# Tuning a minibinder against a PqqD family peptide chaperone

The starting design is a 93-residue minibinder that rests a helix on a patch of its target's β-strands and pairs a strand of its own with their edge. The target is an HPr-rel-A system PqqD family peptide chaperone from Sphingomonadaceae.

Target sequence: MRYKVAPREALRVVPLDALTLVYHRASGITHIVDAPVPEILEALTEPLDADDLLAKLSETFDLADADPAALAARLDELAAVGLVERL

Starting binder: SLFSQGIPFAELSPDQQRYVINIMFRVIKVFLKLQGIEGVSDDKIREVIKNAVRDALNAKEPKDPAEILHNVLSVFNPDGSRIIFLNIKIPRR

Predicted starting complex, target first:
Amino acid sequence: MRYKVAPREALRVVPLDALTLVYHRASGITHIVDAPVPEILEALTEPLDADDLLAKLSETFDLADADPAALAARLDELAAVGLVERL
Amino acid sequence: SLFSQGIPFAELSPDQQRYVINIMFRVIKVFLKLQGIEGVSDDKIREVIKNAVRDALNAKEPKDPAEILHNVLSVFNPDGSRIIFLNIKIPRR
């Protein structure tokens, strides 16, 4: 399963230092997110599966639990609310 | 961030408490702008935050910044449908 961030026109992203607001235009819903969600969305500007994404995040974050299945579950949560697409 | 760590607001330093309050204020300001909601003064937003912080400090159970933010958001989003704190975590060392 590969994932990609929602199209640029679908989201409005407003960084507020500690938190980031992600407005989903079609639904009108704003999601307040913390790290590492903004970094996940940035990495998914290219399609990645959970293994490749985990490897990429590990270059930046010192991850305590390197479980691709747990990451995939989080990506499915983001897809359910329209922040990412499942390919 | 301080919103995802589960640390009770009362246990934060005064500087951290001020920072959390400032971020909550900015979150509400941006949310209202994104929704096109006008007529809510900065003083009203500060009042809501002050009341939520006071309630959290007086509560029997400790409240962390995320719970306080949720309570603030409930005033400006009473049906819970337009803004949601999506607390997705990937554990880090």

On the binder's first helix, Ile23, Val27, Val30 and Leu34 cover a greasy surface that includes target Val14, Leu16, Leu19, Leu21 and Tyr23. Binder Arg82, Ile84 and Leu86 make backbone hydrogen bonds along target Thr30 and Ile32, while binder Ile90 nestles among target Pro36, Leu63 and Leu71.

Every structure and binding outcome here is a computed prediction, with no assay behind it. Each mutant is built on the current lead, the best design so far, and compared with it.

## Phe3→Val/Ile90→Glu/Arg92→Phe

Is Phe3→Val/Ile90→Glu/Arg92→Phe neutral as far as binding goes? Yes, it is predicted to be neutral. Charged Glu90 abandons target Pro36, Leu63 and Leu71, but Phe92 moves onto those same residues, which may compensate. Val3 still touches target Leu19. The starting design remains the current lead.

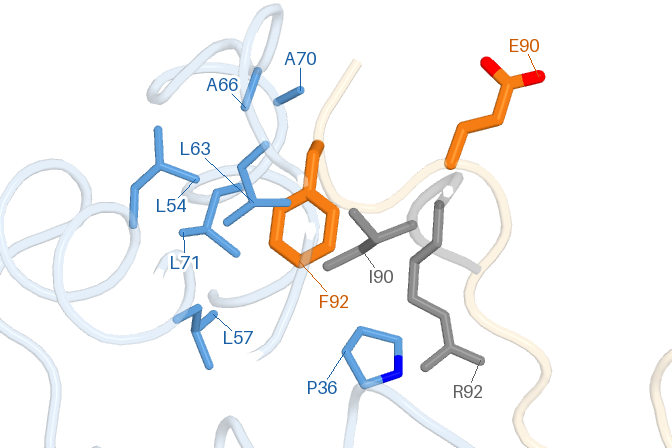
Arg92→Phe and Ile90→Glu near target Pro36, Leu63 and Leu71, with old side chains overlaid in gray, new ones in orange and target residues in blue. Only one of the repeated predictions is pictured each time, with dashes for its possible hydrogen bonds; a bond that most other predictions lack is treated as absent in the text.

## Val30→Tyr/Leu34→Ile/Arg93→Tyr

Is binding worse or better with Val30→Tyr/Leu34→Ile/Arg93→Tyr? Neither, by prediction, so the changes are set aside. Tyr30 keeps target Val14 and Leu16 but loses Leu21, and Ile34 keeps target Tyr23 but loses Arg12. Tyr93 finds target Ala64 and Asp65, perhaps offsetting those losses.

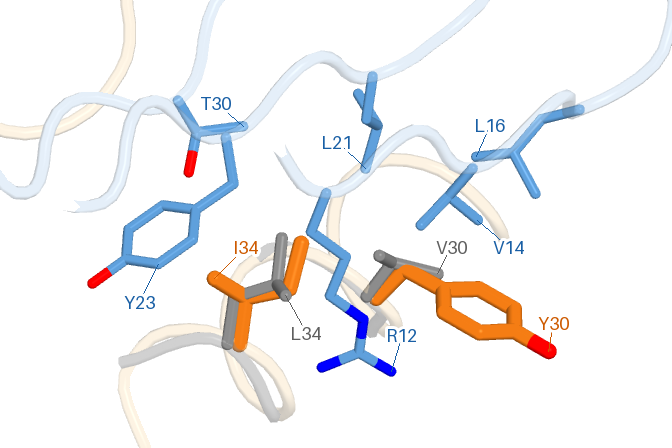
Val30→Tyr and Leu34→Ile beside target Val14, Leu16, Leu21 and Tyr23.

## Arg82→Ile/Phe85→Trp/Pro91→Ser

Does binding drop with Arg82→Ile/Phe85→Trp/Pro91→Ser? No, predicted binding holds steady. Where Phe85 touches target Ile32, the larger Trp85 reaches target His31, Val33, Glu77, Leu78 and Val81, and Ser91 settles against target Asp65. Position 82, however, loses its backbone bond to target Thr30. None of these changes is kept.

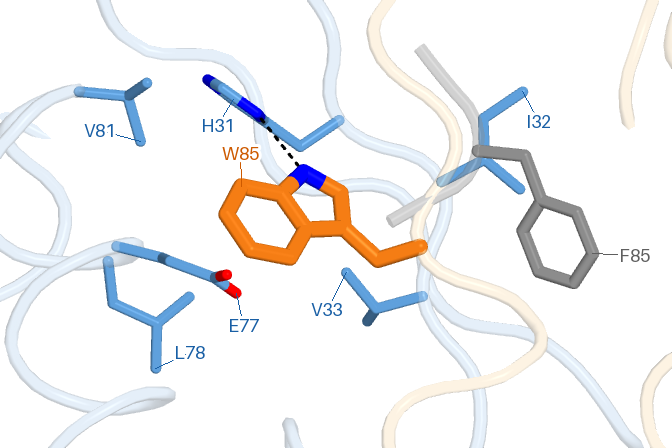
Phe85→Trp among target His31, Val33, Glu77 and Leu78.

## Ile90→Val

What does Ile90→Val do to the interaction? Nothing notable in the model, and Ile90 stays. One carbon shorter, valine still meets target Pro36 and Leu63 but no longer reaches Leu71, a contact that seems dispensable here.

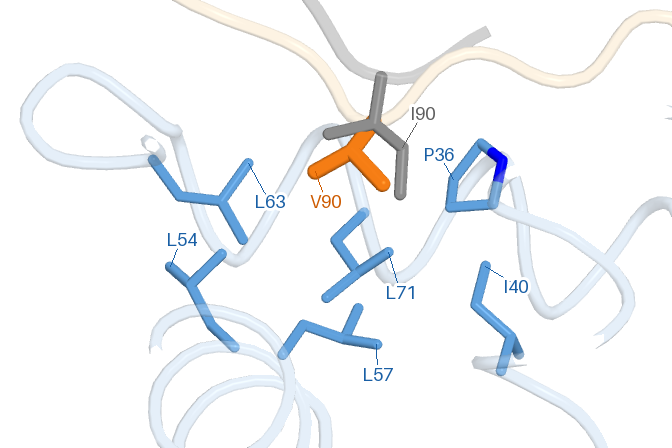
Ile90→Val beside target Pro36, Leu63 and Leu71.

## Arg26→Lys

Does Arg26→Lys reduce the binder's hold on the target? No, the predicted hold is unaffected. Both side chains are long and positively charged, and both lean on target Leu16, so either appears to serve. The current lead keeps arginine.

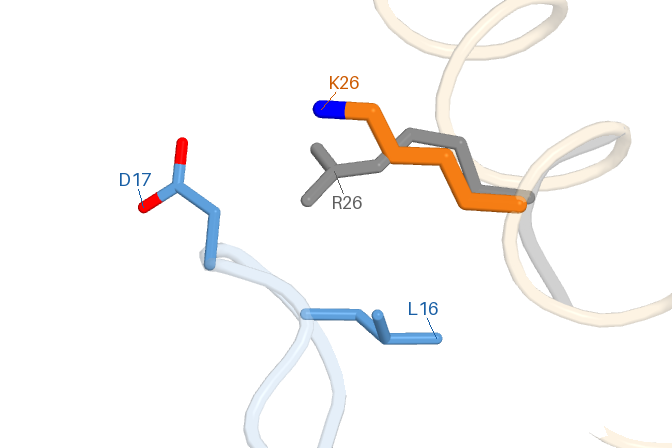
Arg26→Lys next to target Leu16 and Asp17.

## Lys89→Gln/Ile90→Trp/Pro91→Tyr

How is Lys89→Gln/Ile90→Trp/Pro91→Tyr expected to compare with the current lead? It is likely comparable, and is not carried forward. Trp90 retains target Pro36 and Leu71 while trading Leu63 for Val37, Ile40 and Arg74. Binder positions 89 and 91 lose what little contact they had. A large ring evidently fits, with no net gain in this combination.

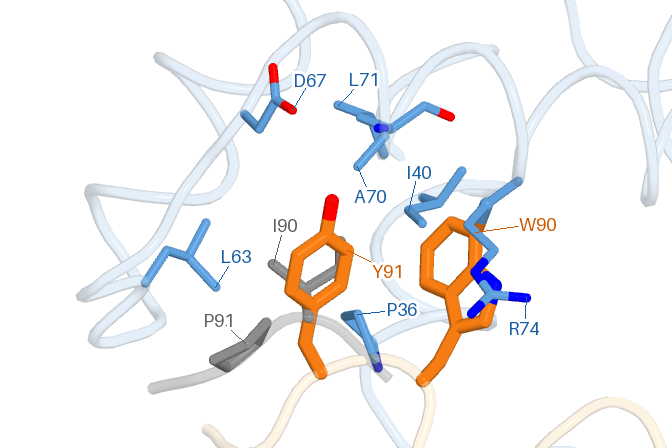
Ile90→Trp and Pro91→Tyr near target Pro36, Ile40, Leu71 and Arg74.

## Phe31→Tyr/Arg82→Asp/Arg92→Lys

Is Phe31→Tyr/Arg82→Asp/Arg92→Lys a neutral set of changes? Yes, computed binding is about the same, and the current lead stands. Tyr31 rests on target Thr30, which phenylalanine only grazes, and Lys92 meets target Asp65. Asp82 gives up the backbone bond to target Thr30, so gains and losses may cancel.

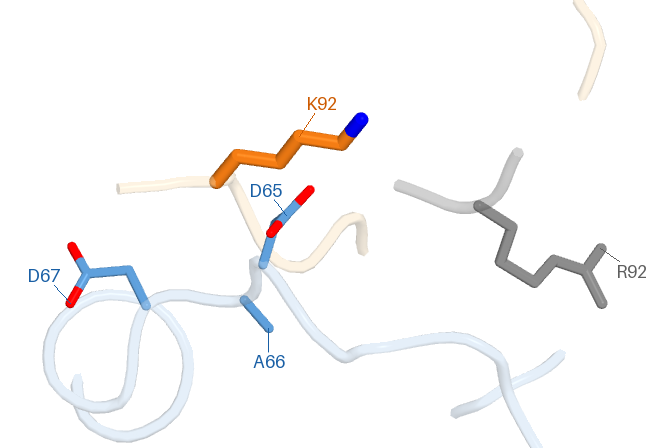
Arg92→Lys beside target Asp65, Ala66 and Asp67.

## Ser4→Asn

Is binding worse or better with Ser4→Asn? Neither; it is predicted to be unchanged. Asparagine touches and hydrogen-bonds to target Asp34 just as serine does, suggesting that either small polar residue suits this acidic partner. Ser4 stays.

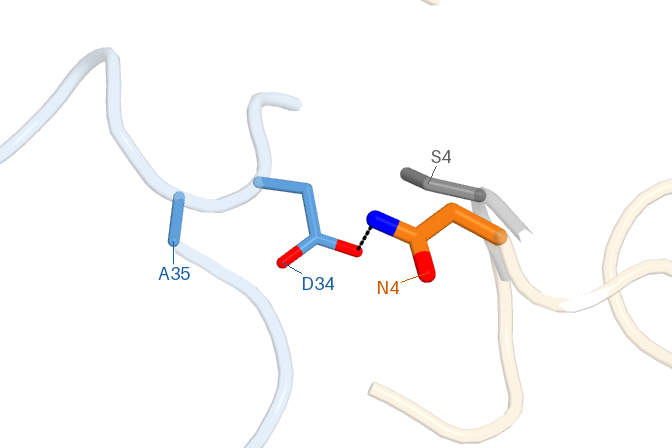
Ser4→Asn next to target Asp34 and Ala35.

## Ile23→Met/Ile83→Gln/Phe85→Tyr

Does binding drop with Ile23→Met/Ile83→Gln/Phe85→Tyr? No, predicted binding climbs, and this mutant becomes the current lead. The longer, flexible Met23 spans target Leu16 and Leu19, where isoleucine reaches only the latter. Gln83 largely lets go of target Thr30 and Ile32, while Tyr85 stays on that Ile32.

Farther along the helix, binder Phe31 gains target Thr30, and binder Leu34 gains target Val14 and Leu21. A better-seated helix could explain the result, but no single change can be credited.

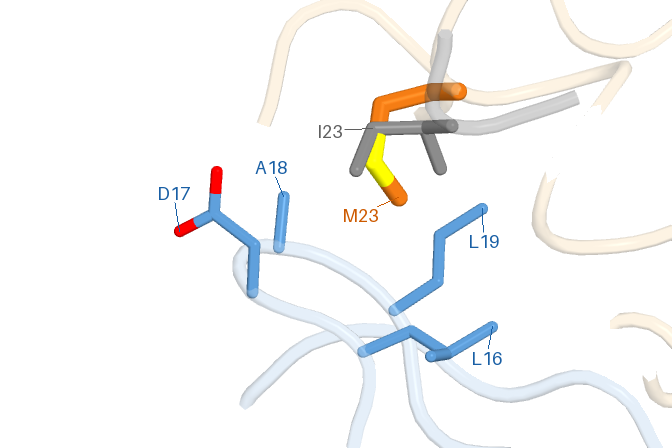
Ile23→Met beside target Leu16 and Leu19.

## Ser81→Phe/Tyr85→Phe/Asn87→Asp

What does Ser81→Phe/Tyr85→Phe/Asn87→Asp do to the interaction? It tightens the modelled interaction, and all three changes pass into the current lead. Ser81 only brushes target Ile29, whereas Phe81 lies on target Ile32. The restored Phe85 touches that residue too, plus target Leu19, Val33 and Asp34. Asp87 stays peripheral.

Binder Gly80 now pairs with the backbone of target Thr30, and binder Arg82 lies along target Ile29, His31 and Val81. The strand seems to have reseated, plausibly helped by two nonpolar rings covering a hydrophobic side chain.

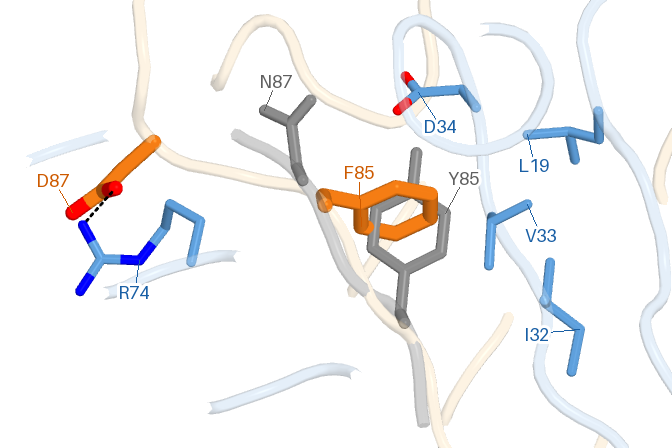
Tyr85→Phe and Asn87→Asp near target Leu19, Ile32, Asp34 and Arg74.

## Met23→Leu/Phe81→Arg/Arg82→Ile

Does Met23→Leu/Phe81→Arg/Arg82→Ile weaken the binder's hold? Yes, the predicted hold is greatly reduced, and the mutant is discarded. Leu23 keeps methionine's partners, but the binder shifts on the target. Arg81 leaves target Ile32 and bonds to the backbones of target Ser27 and Thr30. Ile82 loses its backbone pairing with target Thr30 and Ile32, and binder Gly80 also comes unpaired.

Disrupted strand pairing is the likeliest cause. Isoleucine at 82 is tolerated in an earlier mutant, so context probably matters.

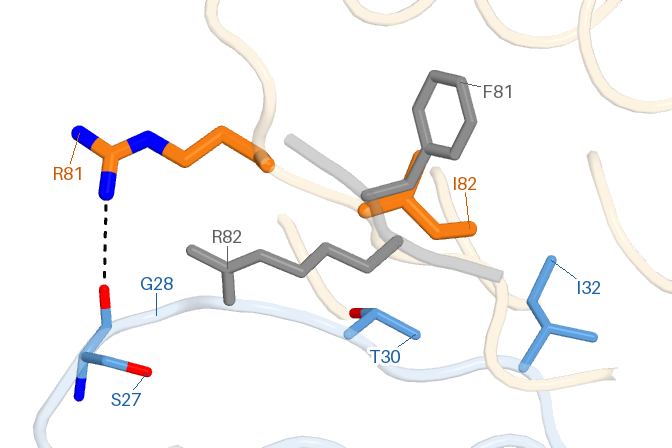
Arg82→Ile and Phe81→Arg beside target Ser27, Thr30 and Ile32.

## Leu86→Tyr

What binding outcome is expected for Leu86→Tyr? Likely comparable to the current lead, which keeps leucine. Tyrosine retains target Val37 and Arg74, swaps Pro36 for Leu78, and hydrogen-bonds to target Glu77 and the Arg74 backbone. The contacts don't explain why those extra bonds bring no gain.

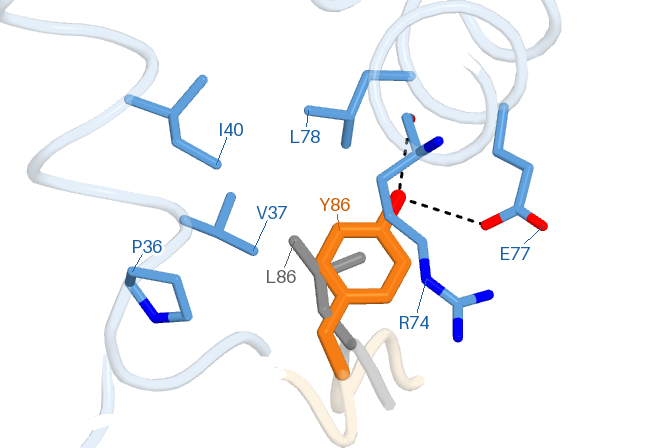
Leu86→Tyr among target Val37, Arg74, Glu77 and Leu78.

## Phe81→Tyr/Arg82→Ser/Ile84→Met

Is Phe81→Tyr/Arg82→Ser/Ile84→Met neutral for binding? Yes, according to the prediction, so the current lead stays. Tyr81 only skims target Ile32. Ser82 sheds arginine's packing but preserves the backbone bonds to target Thr30 and Ile32 and a hydrogen bond to target His31. Met84 keeps target His31 and Leu78 and exchanges Val33 for Glu77 and Val81, possibly making up the difference.

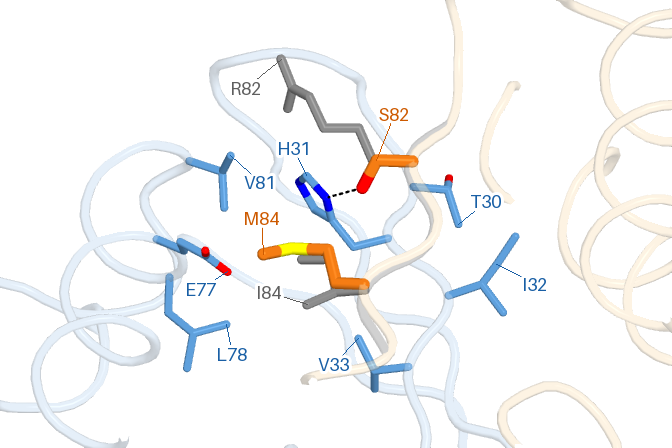
Ile84→Met and Arg82→Ser near target Thr30, His31, Leu78 and Val81.

## Pro91→Ser

Is binding worse or better with Pro91→Ser alone? Better, the model predicts, and Ser91 joins the current lead. Proline has no backbone NH to donate and hardly meets target Asp62, whereas serine forms a backbone hydrogen bond with it. Binder Lys89 also pairs with target Ala64.

Removing proline probably lets the binder's second strand zip onto the target. The same change appears in an earlier neutral mutant without forming this bond, so its value seems to depend on the surrounding sequence.

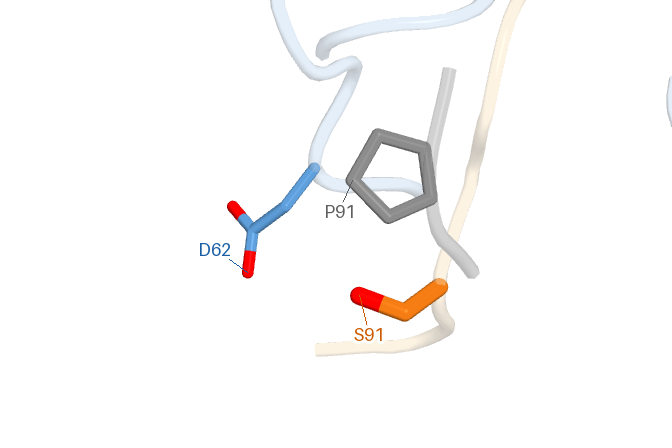
Pro91→Ser next to target Asp62.

## Glu38→Asp/Arg82→Val/Ile84→Val

Does binding drop with Glu38→Asp/Arg82→Val/Ile84→Val? Yes, predicted binding drops, and the changes are left behind. Binder position 38 has no lasting contact either way. The backbone pairing survives, but Val82 falls short of target Val81, and Val84 trades target Leu78 for Val33. Both lost partners lie on a target helix, suggesting that reaching it matters.

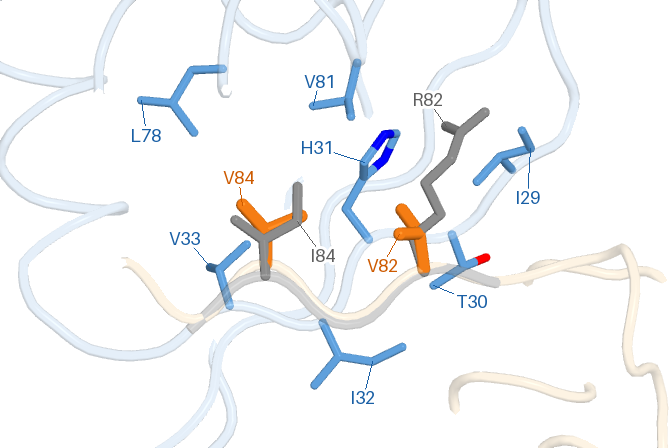
Ile84→Val and Arg82→Val beside target His31, Val33, Leu78 and Val81.

## Arg26→Lys/Arg82→Ile/Ile84→Ser

What does Arg26→Lys/Arg82→Ile/Ile84→Ser do to the interaction? It loosens the modelled interaction, so the current lead stands. Lys26, neutral on its own earlier, remains at the fringe. Ile82 loses target Val81, and small, polar Ser84 gives up target His31 and Leu78. With the backbone bonds again intact, missing side-chain packing is the probable cost.

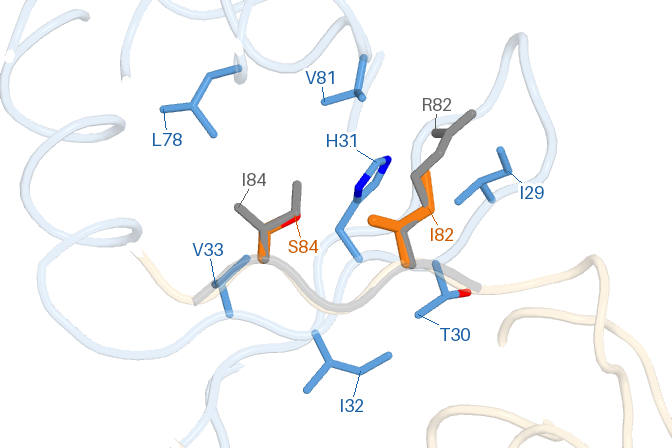
Arg82→Ile and Ile84→Ser near target Ile29, His31, Leu78 and Val81.

## Phe31→Lys

Does Phe31→Lys reduce how well the binder holds on? Yes, the predicted hold is reduced, and Phe31 stays. Lysine still touches target Thr30, but binder Gln35 loses its hydrogen bond to that residue. A charge may sit less comfortably than an aromatic ring beside this hydrophobic patch, which fits the earlier tolerance of tyrosine.

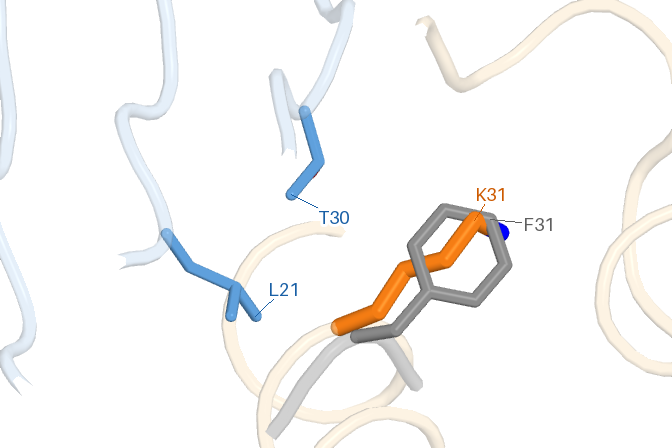
Phe31→Lys beside target Leu21 and Thr30.

## Met23→Gln

How is Met23→Gln expected to fare against the current lead? Binding is likely comparable, and methionine is retained. Glutamine leaves target Leu16 and Leu19 to touch target Ala18 and hydrogen-bond to its backbone. Binder Ser1 and Phe3 also meet that alanine. Polar contacts can apparently stand in for greasy ones at this end of the patch.

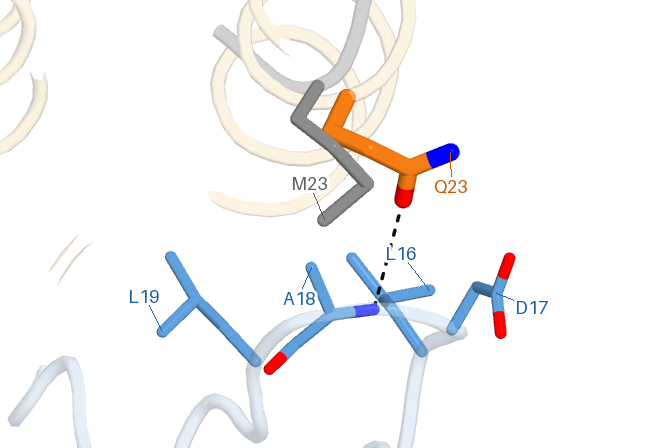
Met23→Gln near target Leu16, Ala18 and Leu19.

## Val30→Asp/Gln35→Leu/Gly80→Ile

Is Val30→Asp/Gln35→Leu/Gly80→Ile neutral for binding? No, it is predicted to be highly detrimental and is not kept. The model cannot place this mutant reliably, so only the old contacts offer clues. Asp30 would push a charge against target Val14, Leu16 and Leu21. Leu35 cannot make glutamine's side-chain hydrogen bonds to target Gly28 and Thr30, and Ile80 adds bulk where glycine pairs with that threonine. Any of the three could contribute.

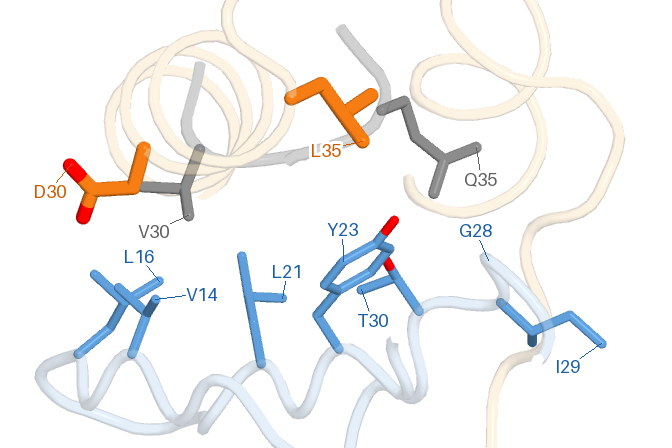
Val30→Asp and Gln35→Leu with target Val14, Leu16, Leu21, Gly28 and Thr30.

## The resulting design

The best design overall is the one reached with Pro91→Ser alone. It carries Ile23→Met/Ser81→Phe/Ile83→Gln/Asn87→Asp/Pro91→Ser, with position 85 back at phenylalanine. Its predicted binding is far better than the starting design's, and its interface is modelled with confidence.

Final binder: SLFSQGIPFAELSPDQQRYVINMMFRVIKVFLKLQGIEGVSDDKIREVIKNAVRDALNAKEPKDPAEILHNVLSVFNPDGFRQIFLDIKISRR

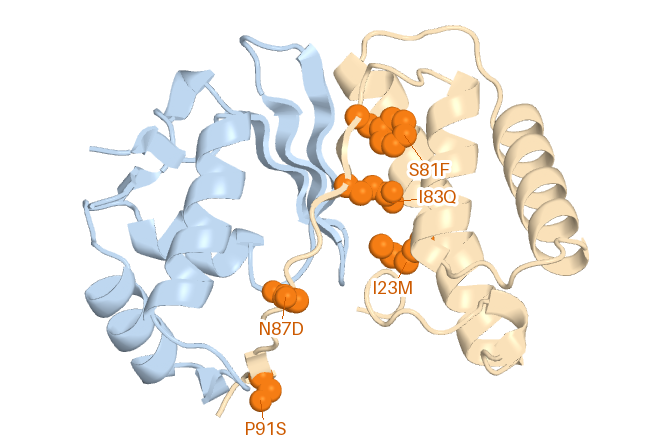
The whole final complex, with the target in pale blue, the binder in pale orange and side chains that differ from the start as orange spheres.

## What this target wants from a binder

The predictions favor backbone pairing in two places. Binder Gly80, Arg82 and Ile84 run along target Thr30 and Ile32, while binder Lys89, Ser91 and Arg93 pair with target Ala64, Asp62 and Thr60. In this arrangement, position 91 does better with serine's free backbone NH than with proline.

Around the first strand, they favor phenylalanines at 81 and 85 over target Ile32, and a sizeable hydrophobic residue at 84, isoleucine or methionine, that reaches target Leu78. Arginine at 82 appears replaceable when the pairing survives and a neighbor covers target Val81. These preferences are inferred from combined changes.

On the helix, they favor uncharged, largely hydrophobic residues at 30 and 34, an aromatic ring at 31, and a hydrogen-bonding side chain such as glutamine at 35. Binder positions 4, 23, 26, 86 and 90 each accept an alternative with little predicted effect.

The changes to avoid are those that accompany weaker predicted binding: a charge at 30, 31 or 81, shorter side chains at both 82 and 84, and combinations that pull the first strand out of its backbone pairing.